User: An arginine juts from a helix of CCR4-NOT transcription complex subunit 9, beside a patch of hydrophobic side chains. How does this nanobody meet that site?

Target: MLWRYCSVWHHTRKPGALVKTDEQEVINFLLTTEIIPLCLRIMESGSELSKTVATFILQKILLDDTGLAYICQTYERFSHVAMILGKMVLQLSKEPSARLLKHVVRCYLRLSDNPRAREALRQCLPDQLKDTTFNQVLKDDTTTKRWLQQLVKNLQEGQVTDPRGIPLPPQ

Starting nanobody: QLQLVESGGGLVQAGGSMRLSCAASGFIALYPVGWHRQAPGKQRELVAKIIGDITYYDDSVKGRFTISRDNTKNTVYLQMNSLKVEDTAVYYCAARLSFEGETEEYWGQGTQVTVSS

Modelled complex:
């Protein structure tokens, strides 16, 4: 299923309801097979290509509303994902990979759509995504640059400070 | 780098059974894995392939061979039953992953299977 998902999803995606039905069946299968822990292990210690594939699978789970809800449902699931993504950002700062970074950024951006995850990310988003660390590797990648800008904007919006200048949760 | 090591080959009488193992040095769960064989004087051919939970078999081995995977042991197996003399070959395990125009491909060193009549 994993190879089929990776190959079929990218090369055979077709417009229409049948493609959407097949996509949902794949997402449901991925959620029921406990693939998320396997992807996280590969993202931590695999080859660059296998890390990219595992991160892409996680990205597709997160892009689905049911998948995002599942990962953000408990602190344990969210914090494990956030920890692994953070480790990957640190590794990417030392050995850059534009395609792996693209998928990592998209995962963070999607996580920021969930209010609880967004609040946690205000505290734990790696500084390397907010400074100039990745400027060179992203110089020709306008899509990933735009996703990073939106991510930072999402984390800044809705913050409420009391009159003493202390940030408060948006809720 | 993923390293693959085949084992379990040897000599067997026609009609017999044998199980090949392909042990991986790292997580192989994302990789499509195939068994290939090369008989003397012939080109290497795909015998069986496993991709997630989907299997493929060459017509010459359907019903006799079974490919399976144990991700907890990072091992892929080929169970070979009802062996025929024409199954004699060096059997190779291969793992191949393609994504976004890039491919990683790893091969084992091979294990000899000899079927005597």

Reply: Every structure and outcome here is a computed prediction, with no measured affinity behind it. Numbering is sequential along each chain. In the binder's CDR3, E102 forms a salt bridge with that arginine, target R99, while L97 and F99 cover the target helix around V53. In CDR1, F27 and L30 rest against target I42.

User: What does E102L do in the first round?

Reply: It is predicted to be advantageous and becomes the running best. The glutamate pairs with target R99 but sits near the like-charged E48. Leucine gives up the salt bridge and, in a shifted pose, lies against target E48, L49 and R99, while binder E100 gains a backbone hydrogen bond to that arginine. Less repulsion and more nonpolar contact probably outweigh the loss.

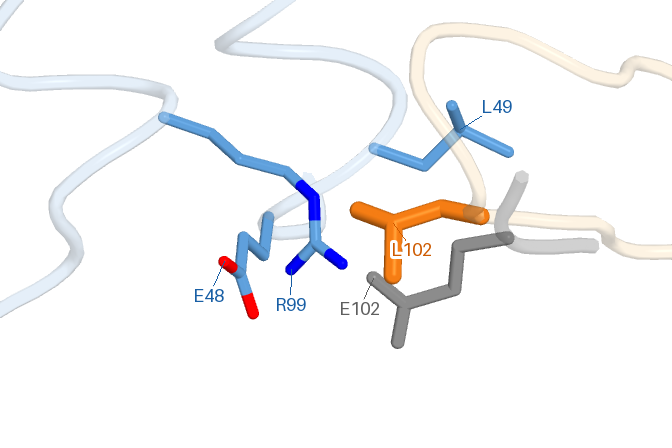
E102L beside target E48, L49 and R99, with the old side chain gray, the new one orange and target residues blue. Throughout, dashed lines are the polar contacts of just the one model drawn; some don't hold up in repeat predictions, and the text doesn't count them.

User: Building on that, what about A29R?

Reply: This mutation is predicted to be tolerated, leaving the running best unchanged. Alanine only grazes target L38, whereas arginine leans on it and hydrogen bonds to the backbone of target T33. The added contacts bring no clear benefit.

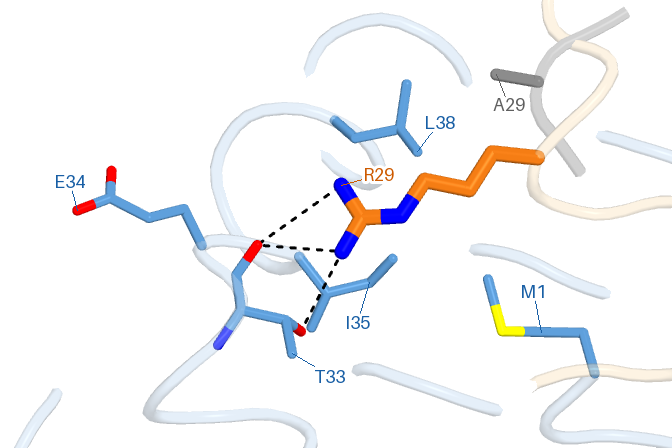
A29R near target T33 and L38.

User: And L30K?

Reply: It is predicted to be severely damaging. Leucine nestles among target W3, I42 and V53, but the lysine variant cannot be placed reliably. Burying a charge among those nonpolar groups is a likely problem.

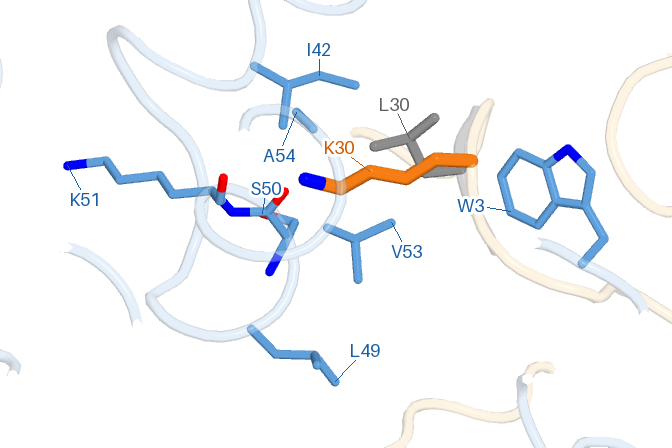
L30K laid onto the earlier pose, near target W3, I42 and V53.

User: What if F27Y and Y31L come together?

Reply: The pair is predicted to be very damaging. Beforehand, binder F27 rests on target R41, and binder Y31 skims target S47 and S50. Afterward there is no trustworthy pose, and neither mutation can be blamed alone.

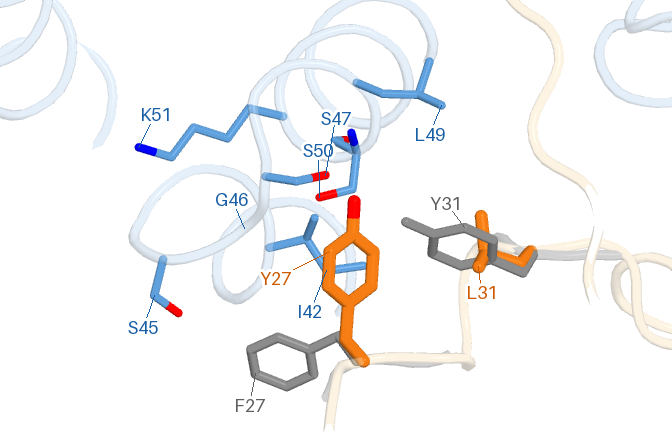
F27Y and Y31L overlaid on the earlier pose, with target I42, S47 and S50.

User: How does L30F fare?

Reply: Phenylalanine is predicted to be tolerated, and the running best keeps leucine. The pose shifts, and the ring retains target I42 and V53, leaves W3, and reaches L38, S50, A54 and I57. The patch seems to accept a larger hydrophobic group without rewarding it.

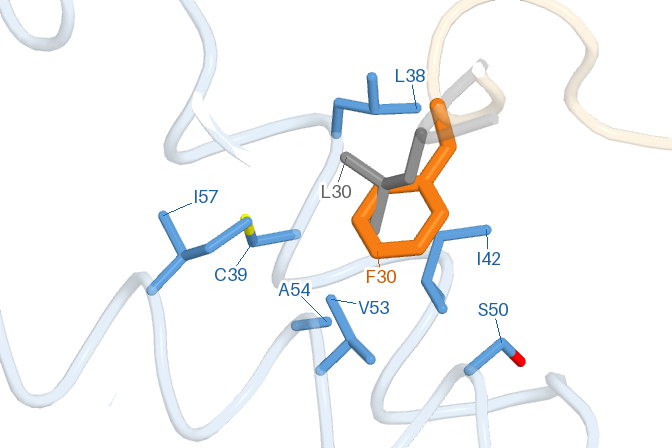
L30F among target L38, I42, V53 and I57.

User: What about D53G with L102E?

Reply: Together they are predicted to be damaging. Binder position 53 makes little contact either way. Glutamate at 102 regains its bridge to target R99, but loses L49 and again approaches E48. That reverses the first round, so it probably explains the decline.

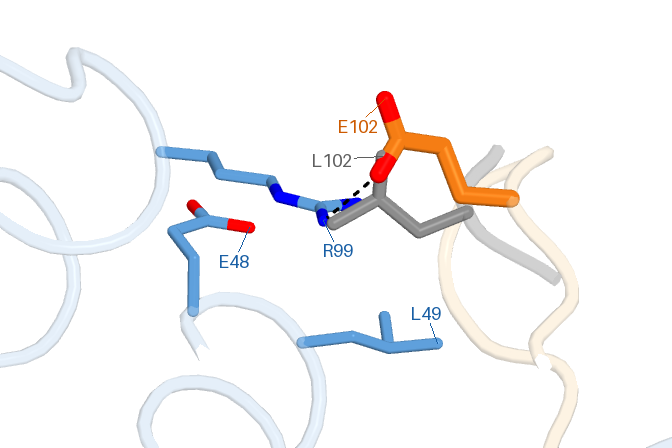
L102E beside target E48, L49 and R99.

User: And S98T with L102E?

Reply: This combination is also predicted to be damaging. Serine brushes target C6 and S7, while threonine finds no steady partner in the shifted pose. The glutamate, back near target E48, is again the likelier cause.

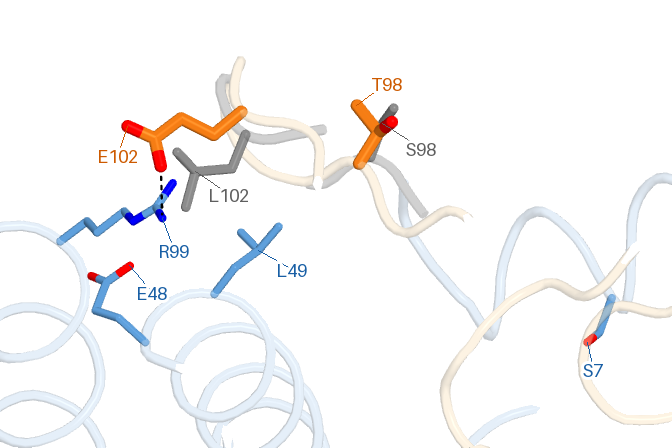
S98T and L102E with target S7, E48, L49 and R99.

User: What happens with F99W?

Reply: Tryptophan is predicted to be highly damaging. Phenylalanine fits against target T52, V53 and F56, and its replacement leaves no dependable pose. The larger ring may not fit there.

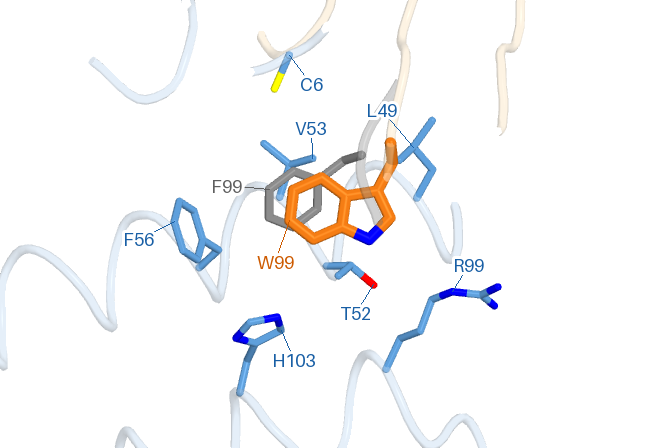
F99W superimposed on the earlier pose, near target T52, V53 and F56.

User: How about S98Q plus L102I?

Reply: That round is predicted to be damaging. The pose moves, and glutamine trades faint contact with target C6 and S7 for faint contact with V8. Isoleucine keeps target L49 and R99 but loses E48. Its branching may suit the spot less well, though the two mutations' effects cannot be separated.

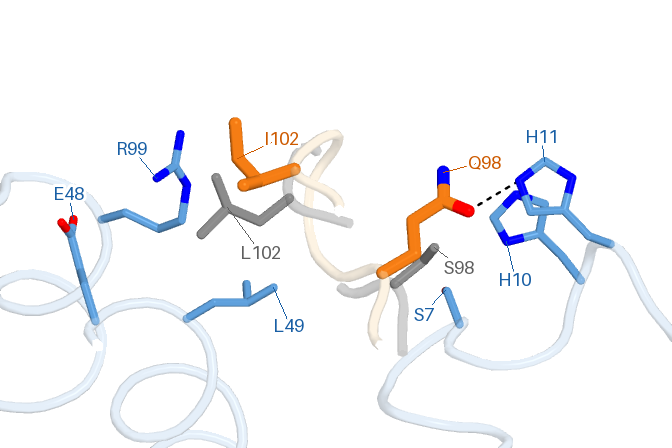
S98Q and L102I with target S7, E48, L49 and R99.

User: What does P32D do?

Reply: Aspartate is predicted to be advantageous, and it joins L102 in the running best. Proline hardly reaches target W3, whereas aspartate forms a salt bridge with target R4. The pose adjusts, bringing binder L30, D53 and I54 against target Y5, S7 and H10, respectively. The new charge pair plausibly drives the gain.

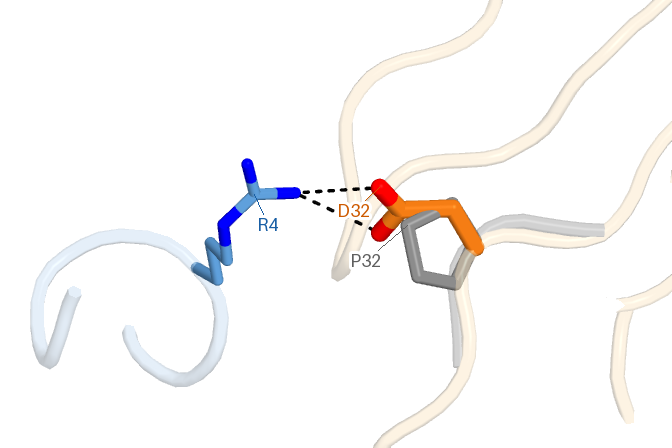
P32D beside target R4, with the old binder laid onto the new pose.

User: From there, what about E100N?

Reply: It is predicted to be strongly damaging. Glutamate makes a salt bridge and a backbone hydrogen bond with target R99, plus a hydrogen bond to H103. Asparagine loses all of these and bonds to target R13 in an altered pose. It probably lacks the charge and reach this spot needs.

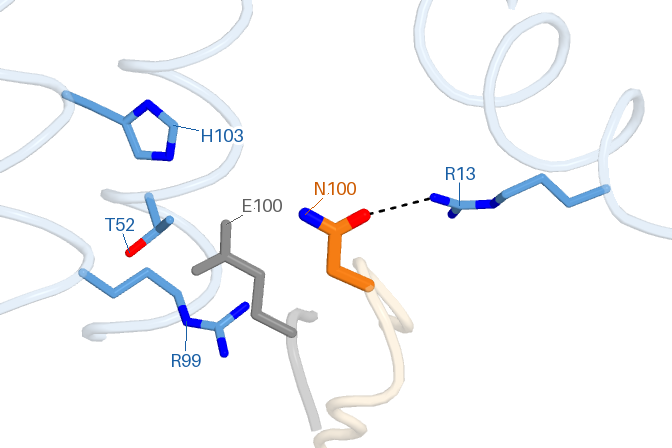
E100N with target R13, R99 and H103.

User: And A29F together with T103L?

Reply: These are predicted to be very damaging. Alanine touches only target L38, while phenylalanine adds I42, V53, A54 and I57 as the binder shifts and loses target Y5, S7 and H10. Binder position 103 skims target L49 either way. The ring may compete for the patch binder L30 uses, but its effect is not isolated.

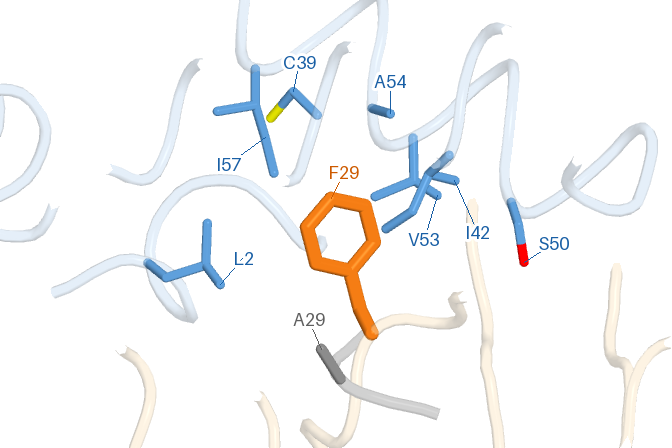
A29F near target I42, V53, A54 and I57.

User: How does F99M fare?

Reply: Methionine is predicted to be severely damaging. In the running best, phenylalanine contacts target M1, L49, T52, V53 and F56, but the variant has no convincing placement. A flexible chain may be a poor substitute for a flat, rigid ring.

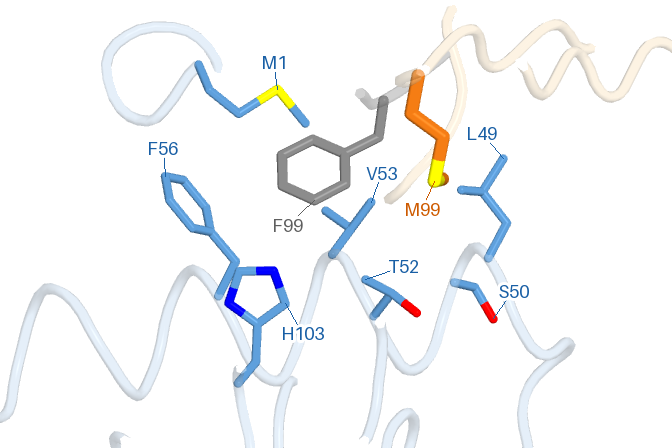
F99M laid onto the earlier pose, with target T52, V53 and F56.

User: What about L97M with F99Y?

Reply: The two are predicted to be highly damaging. Methionine keeps target L49 and V53 but loses S50. In a shifted pose, tyrosine retains most of the ring's contacts and hydrogen bonds to target H103, while binder E100 loses its own bond to that histidine and pairs with target K102. This exchange may be costly, though either mutation could be responsible.

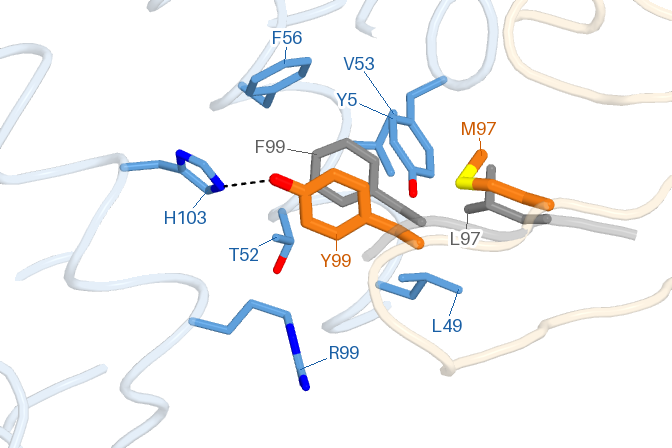
L97M and F99Y with target L49, V53, F56 and H103.

User: And L97V by itself?

Reply: Valine is predicted to be very damaging. Leucine spans target L49, S50 and V53, whereas valine reaches only L49, and the pose shifts. The shorter side chain probably leaves this helix poorly covered.

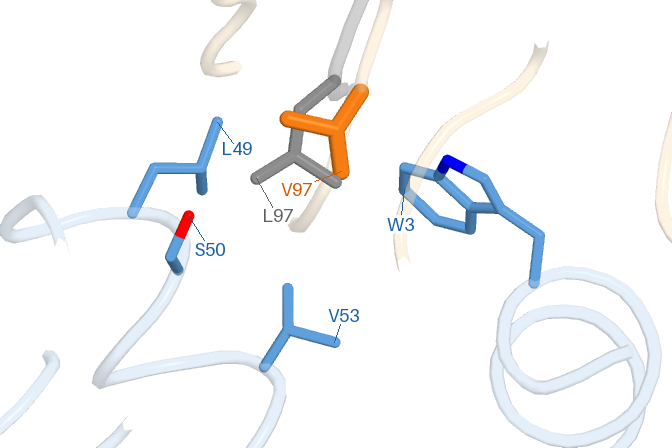
L97V beside target L49, S50 and V53.

User: What comes of F27E with D53G?

Reply: The pair is predicted to be advantageous, and both enter the running best. Phenylalanine lies against target L38, R41 and I42. Glutamate drops L38, keeps I42 and forms a salt bridge with R41. Glycine gives up the contact with target S7, and binder L30 gains target I57. The salt bridge is a plausible cause, but neither mutation is tested alone.

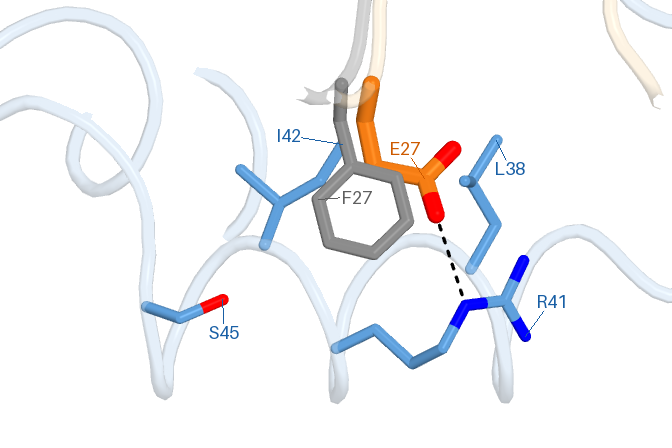
F27E near target L38, R41 and I42.

User: What does L30N do?

Reply: It is predicted to be strongly damaging. Leucine sits snugly against target Y5, I42, V53, A54 and I57, while asparagine makes only glancing contacts. Taken with the lysine and phenylalanine rounds, this suggests the position needs a hydrophobic side chain.

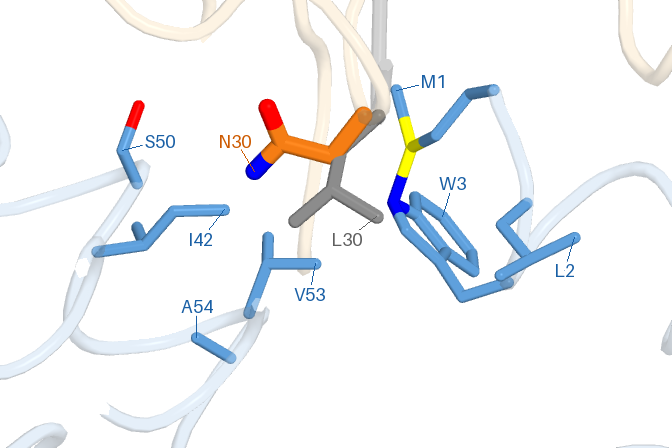
L30N with target I42, V53 and A54.

User: Which design is best overall?

Reply: The one carrying F27E, P32D, D53G and E102L. Together they are predicted to be highly advantageous over the start, with a confidently modelled interface.

Final nanobody: QLQLVESGGGLVQAGGSMRLSCAASGEIALYDVGWHRQAPGKQRELVAKIIGGITYYDDSVKGRFTISRDNTKNTVYLQMNSLKVEDTAVYYCAARLSFEGLTEEYWGQGTQVTVSS

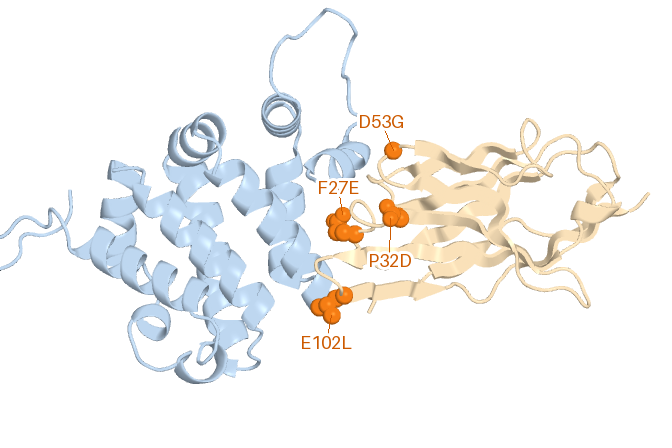
The final complex, with the target pale blue, the binder pale orange and side chains that differ from the start as orange spheres.

User: So what does this target want from a binder?

Reply: The predictions favor a hydrophobic center around target V53, covered by leucine or phenylalanine at binder position 30, leucine at 97 and phenylalanine at 99. Leucine also suits binder position 102, beside target L49.

Around that center, they favor acidic side chains facing the target's arginines: binder D32 with R4, binder E100 with R99 and, less certainly, binder E27 with R41.

They disfavor an acid at binder position 102, where target E48 is close, along with lysine or asparagine at 30, the shorter valine at 97, a bulkier ring or flexible chain at 99, and neutral asparagine at 100.